# Designing an antibody against a BrnT family toxin

The target is a bacterial toxin of the BrnT family, and the binder is an antibody Fv.

Target sequence: MPLTFEWDANKARTNLAKHGIGFEEASTVFGDNLSLTILDPLHSEMEDRFVTIGTSHRGKLLVVVHTERGENMRIISARPARRREQKSYEEKTSEIQ

Starting design: VH: QVQLQESGPGLVKPSETLSLTCTVSGFSITDLTWHWVRQAPGKGLEWLGVIYYDGDAYYNTPFTSRLTISVDTSKNQFSLKLSSVTAADTAVYYCARRFNSRLDHWGQGTLVTVSS VL: EIVLTQSPDFQSVTPKEKVTITCRASQSVSDQFHWYQQKPDQSPKLLIKHALLLQSGIPSRFSGSGSGTDFTLTINSLEAEDAATYYCQQSYKYPFTFGQGTKLEIK

The site spans the target's N-terminus, the stretch from G31 to L39, an acidic patch at E68 and E71, and a helix carrying E91 and K92. HC and LC mark the binder's heavy and light chains, each numbered sequentially; unprefixed residues are the target's. All structures and outcomes are computed, so experiments might disagree.

## Design 1

Are HC R98->L, LC H50->N and LC L53->V a predicted gain, loss or wash?

Result: A loss. Previously, HC R98 hydrogen-bonded to N33 and S35, LC H50 bonded to T37, and LC L53 rested against L39, D48 and F50. The variant cannot be placed reliably, leaving the cause unclear.

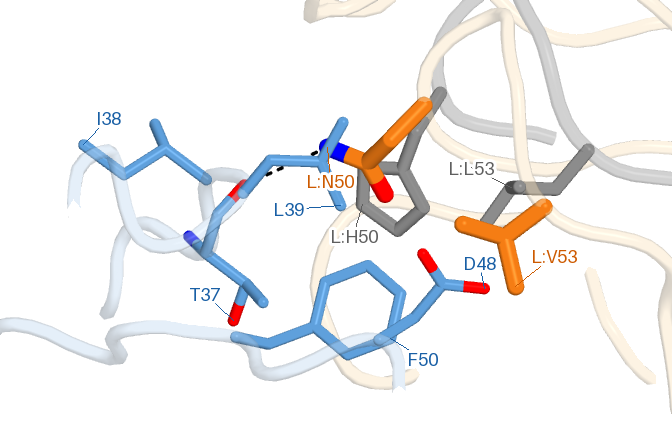
LC H50->N and LC L53->V near T37, L39 and F50, with old side chains gray, new ones orange and target residues blue. Each close-up shows one of several predicted models, with close polar atoms joined by dashes; a bond that most other predictions lack is treated as absent in the text.

## Design 2

Is the HC Y52->F variant predicted to bind worse than the running best?

Result: No, about the same. Without its hydroxyl, the ring trades contact with G31 for N33 and L34. The starting design stays.

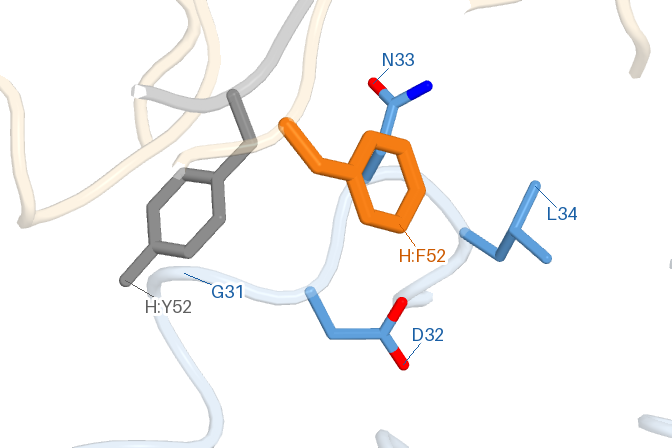
HC Y52->F near G31, N33 and L34.

## Design 3

Do HC Y52->F, HC S101->K, LC Q32->E and LC K93->R help or harm predicted binding?

Result: They help greatly, and all carry forward. HC F52 lies against N33, and HC K101 hydrogen-bonds to S35, whereas serine bonded to T37's backbone. LC E32 gains a salt bridge to K92, perhaps offsetting the positive charge HC K101 brings near that lysine. LC R93 keeps the salt bridge to E95 and adds bonds to the backbone of E91 and K92. No single mutation can claim the gain.

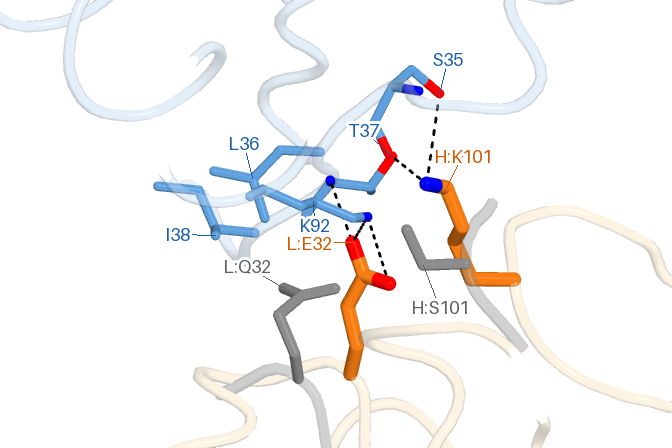
HC S101->K and LC Q32->E near S35, T37 and K92.

## Design 4

Quick check on HC K101->L: predicted gain, loss or wash?

Result: A large loss, with no dependable pose. Leucine cannot reproduce lysine's hydrogen bonds to S35, which probably matter more than relieving repulsion from K92.

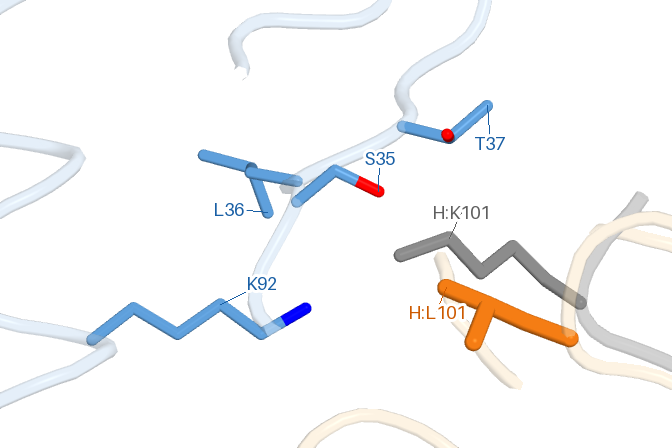
HC K101->L overlaid on the earlier pose, near S35 and K92.

## Design 5

Is predicted binding worse with HC S28->R, HC F52->L, HC F99->I and LC L53->I?

Result: Yes, far worse. The aromatic rings of HC F52, against N33, and HC F99, against L3, E68, E71 and M73, both disappear. Poorer packing is plausible, but the new arrangement is uncertain.

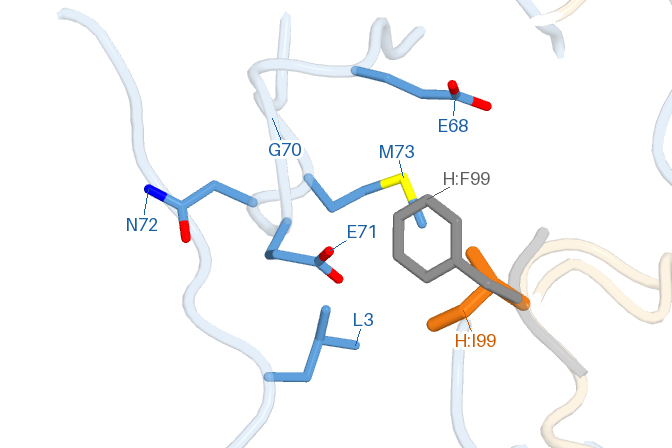
HC F99->I overlaid on the earlier pose, near E68, E71 and M73.

## Design 6

Should HC D31->E, HC R97->L, LC L53->I and LC Y92->S be expected to help or harm binding?

Result: Harm, severely. Leucine cannot keep HC R97's salt bridge to E71, and serine lacks the ring that LC Y92 laid against L36 and K92. Either could matter, though no trustworthy pose emerges.

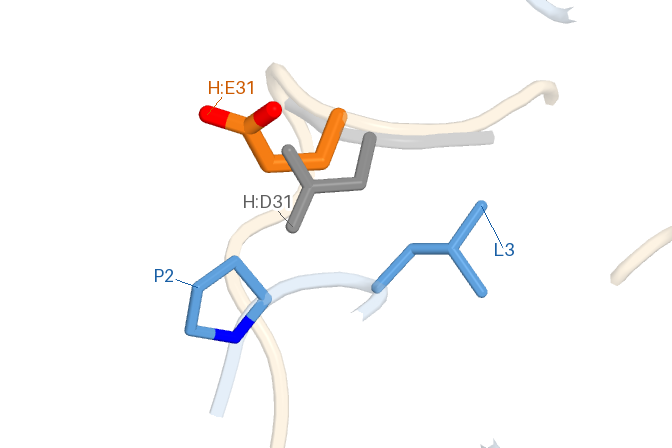
HC D31->E overlaid on the earlier pose, near P2 and L3.

## Design 7

HC N100->Y, LC D31->L and LC K49->R: a computed gain, loss or wash?

Result: A large loss. HC N100 hydrogen-bonded to E68, LC K49 paired with the same acid, and LC D31 bonded to L39's backbone. Tyrosine may crowd E68, but the variant's placement is unsure.

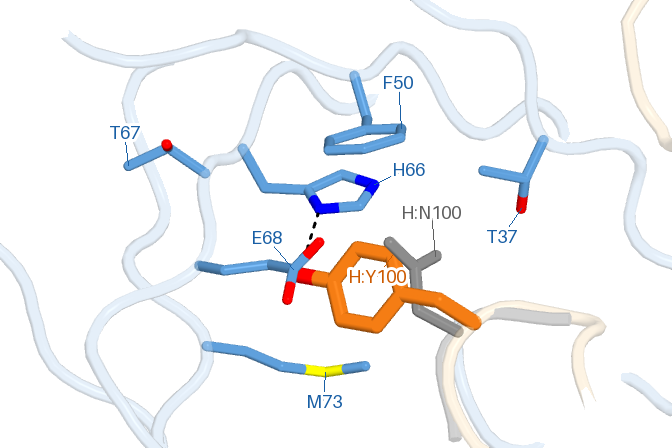
HC N100->Y near H66, E68 and M73.

## Design 8

Is the HC R98->E variant predicted to bind worse than the running best?

Result: No, better, and it is kept. HC R98 no longer holds the target steadily, nor does glutamate. Elsewhere, LC E32 gains contact with L36, and HC D104 loses an unfavorable approach to E71. Any explanation seems indirect.

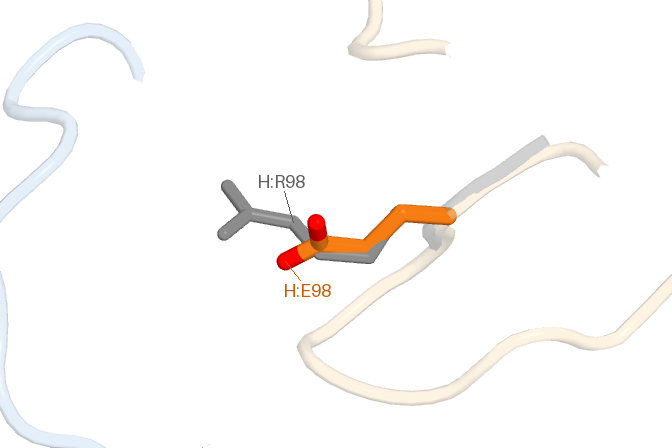
HC R98->E, with no target residue close enough to draw.

## Design 9

Do HC K101->N, HC R102->Y and LC R93->Y help or harm modelled binding?

Result: They harm it greatly, leaving no reliable pose. The replaced cations reached S35, E68 and the E91–K92 backbone, respectively, so several polar anchors may fail together.

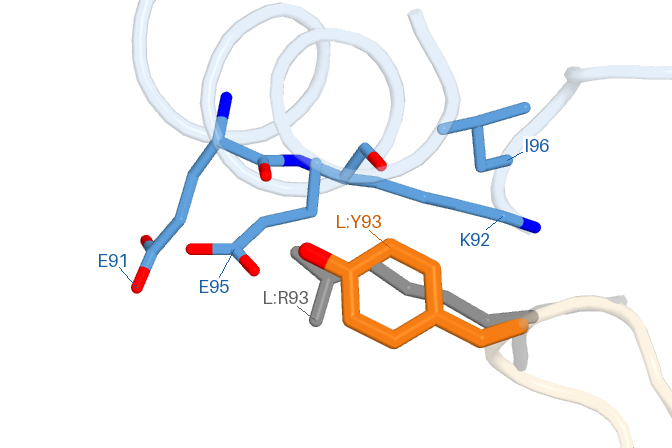
LC R93->Y overlaid on the earlier pose, near E91, K92 and E95.

## Design 10

Are HC F52->S, HC R102->Q and LC R93->K a predicted gain, loss or wash?

Result: A large loss. HC S52 only grazes N33, and HC Q102 reduces the E68 salt bridge to a hydrogen bond. LC K93 pairs with E95 but drops arginine's backbone bonds. Each could contribute.

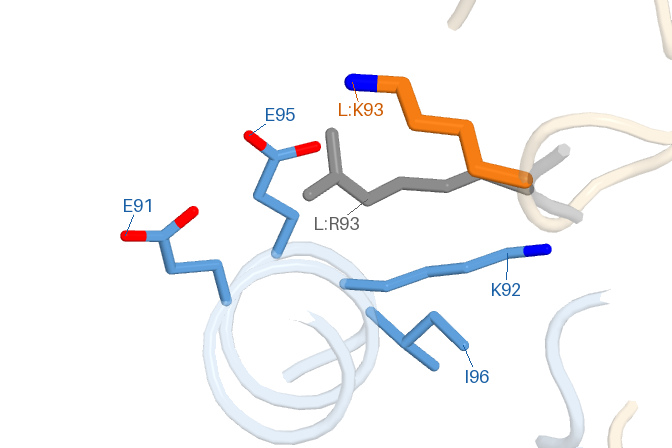
LC R93->K near E91, K92 and E95.

## Design 11

Is computed binding worse with HC T30->S, HC D31->S and HC F52->Y?

Result: No, roughly equivalent, and the running best stands. HC S31 gives up contacts with P2 and L3, HC Y52 adds G31, and HC position 30 remains unengaged. The hold on the target's N-terminus appears replaceable.

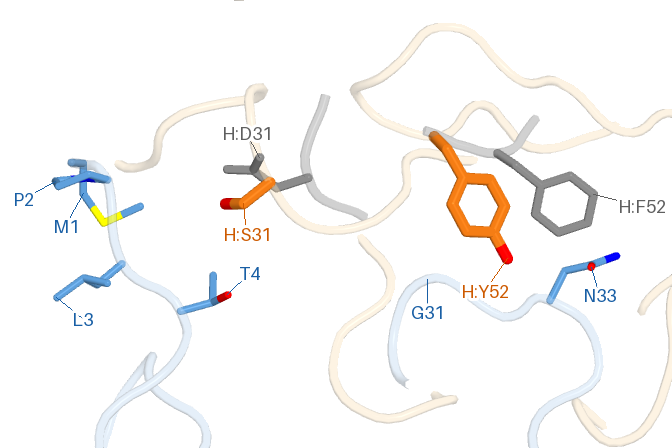
HC D31->S and HC F52->Y near P2, L3, G31 and N33.

## Design 12

Do HC G26->P, HC Y53->R, HC R97->F and HC K101->R help or harm predicted binding?

Result: They harm it badly. HC Y53 had bonded to G31, HC R97 to E71 and HC K101 to S35. With no credible pose, even the charge-preserving arginine cannot be judged separately.

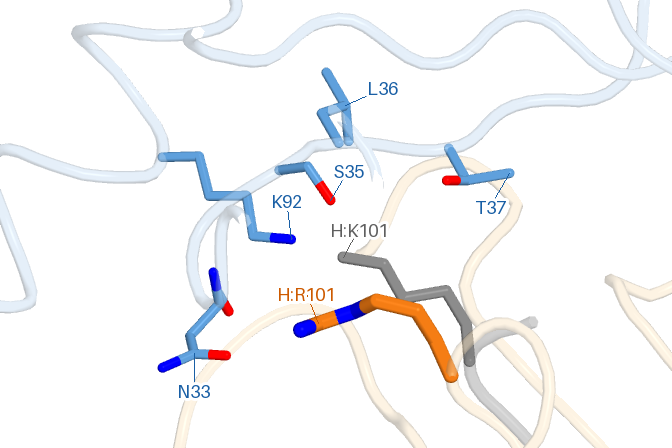
HC K101->R overlaid on the earlier pose, near S35, T37 and K92.

## Design 13

Quick check on HC R97->N, HC K101->N and LC E32->Q: predicted gain, loss or wash?

Result: A large loss. Neutral amides cannot keep the salt bridges from HC R97 to E71 and LC E32 to K92, and the shorter HC N101 may miss S35. This is inference, since the pose is unresolved.

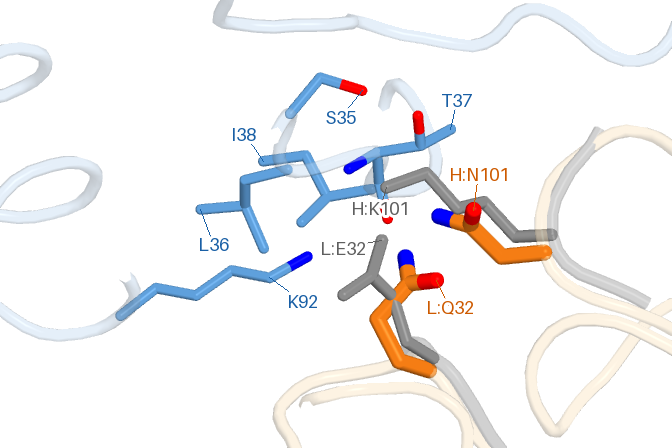
HC K101->N and LC E32->Q overlaid on the earlier pose, near S35 and K92.

## Design 14

Is the LC R93->Y variant expected to bind worse than the running best?

Result: Yes, far worse. Tyrosine leans on K92 and I96 but loses the bonds to the E91–K92 backbone, and some distant N-terminal contacts also go. This lone mutation suggests that packing cannot replace arginine's hydrogen-bond donors.

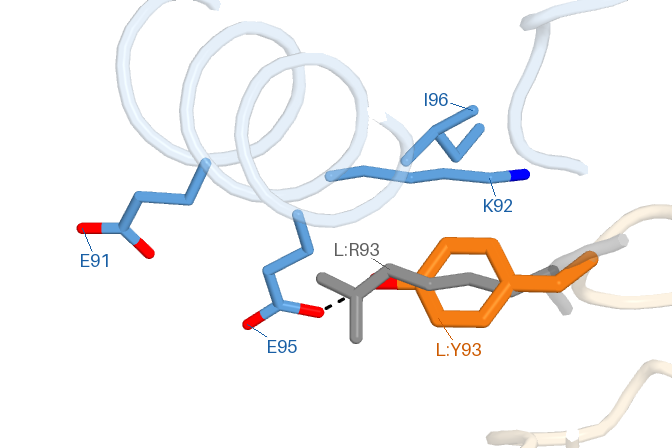
LC R93->Y near E91, K92 and I96.

## Design 15

Do HC D56->S, LC S30->Y and LC D31->T help or harm modelled binding?

Result: They help, making a new running best. Where serine only brushed L36 and I38, LC Y30 covers them and hydrogen-bonds to E91. LC T31 keeps the bond to L39's backbone, and HC position 56 has no steady contact either way. Tyrosine plausibly contributes, though it is not tested alone.

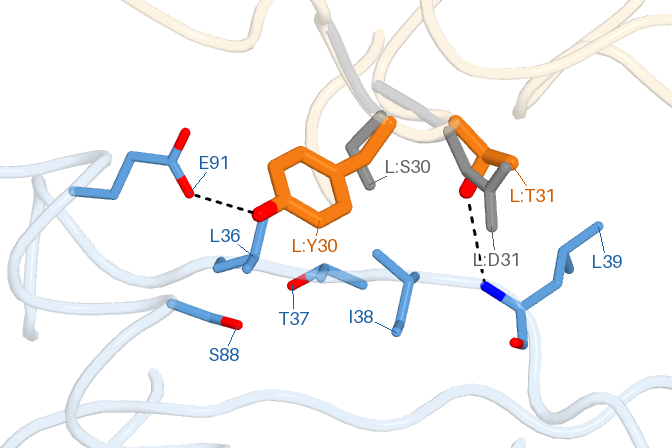
LC S30->Y and LC D31->T near L36, I38, L39 and E91.

## Design 16

HC S28->G, HC F99->Y and LC K49->R: a computed gain, loss or wash?

Result: A wash, so none is kept. HC Y99 bonds to E71's backbone and LC R49 adds a salt bridge to D48, while HC G28 loses the backbone bond to M1. Added contacts need not bring a net gain.

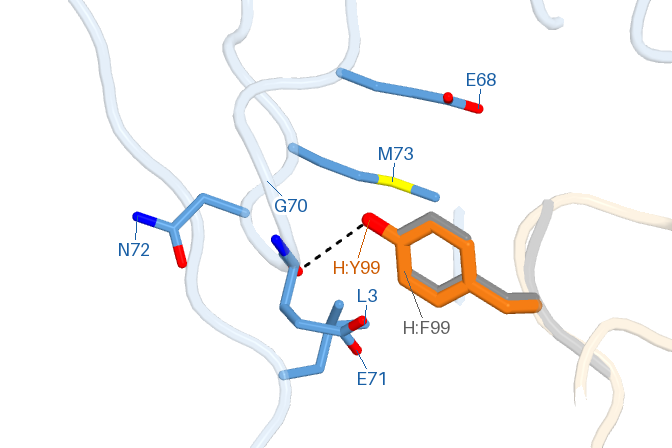
HC F99->Y near E68 and E71.

## Design 17

Is predicted binding worse with HC F99->L, HC K101->F, LC L53->R and LC Y92->P?

Result: Yes, far worse, with no settled pose. HC F101 cannot replace lysine's bonds to S35, LC R53 brings charge to a position beside nonpolar L39 and F50, and LC P92 may distort the loop facing K92. The cause is not isolated.

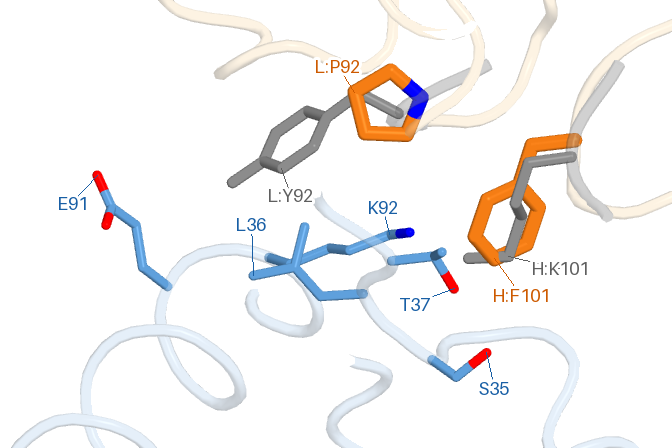
HC K101->F and LC Y92->P overlaid on the earlier pose, near S35, L36 and K92.

## Design 18

Do HC D31->S, HC F52->Y, LC Y30->L and LC R93->N help or harm predicted binding?

Result: They harm it. LC L30 still covers L36 and I38 but loses the E91 bond, and LC N93 swaps backbone bonds for contact with I96. Both HC mutations were tolerated in design 11, which points tentatively to the LC pair.

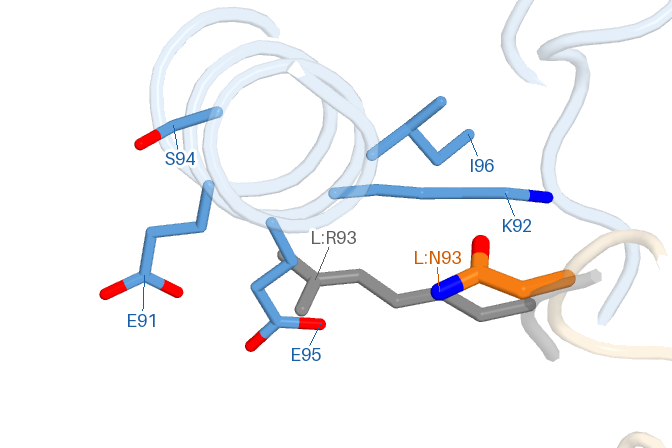
LC R93->N near E91, K92, S94 and I96.

## What the target wants

Design 15 is the overall best, predicted to bind far better than the start through a confidently modelled interface. It carries HC Y52->F, HC D56->S, HC R98->E, HC S101->K, LC S30->Y, LC D31->T, LC Q32->E and LC K93->R.

Final design: VH: QVQLQESGPGLVKPSETLSLTCTVSGFSITDLTWHWVRQAPGKGLEWLGVIFYDGSAYYNTPFTSRLTISVDTSKNQFSLKLSSVTAADTAVYYCAREFNKRLDHWGQGTLVTVSS VL: EIVLTQSPDFQSVTPKEKVTITCRASQSVYTEFHWYQQKPDQSPKLLIKHALLLQSGIPSRFSGSGSGTDFTLTINSLEAEDAATYYCQQSYRYPFTFGQGTKLEIK

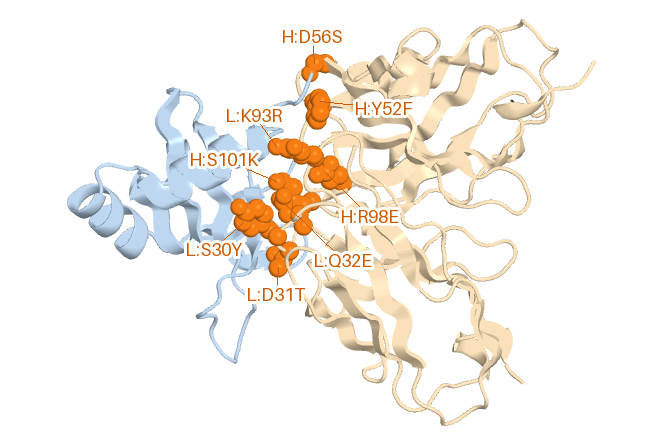
The final complex, with the target pale blue, the binder pale orange and mutated side chains as orange spheres.

The predictions most clearly favor long, positively charged hydrogen-bond donors at two positions: HC K101 for S35, and LC R93 for the backbone around K92. On the weaker evidence of grouped mutations, they favor complementary charges, with HC R97 facing E71, HC R102 facing E68 and LC E32 facing K92. They also favor aromatic rings at LC Y30, LC Y92 and HC F99, a compact polar HC N100 beside E68, and nonpolar LC L53 against L39 and F50.

There appears to be more freedom near the target's N-terminus, and HC position 52 accepts phenylalanine or tyrosine. The changes to avoid, by these predictions, are neutralizing the central salt bridges and trading the hydrogen-bonding anchors for hydrophobic bulk.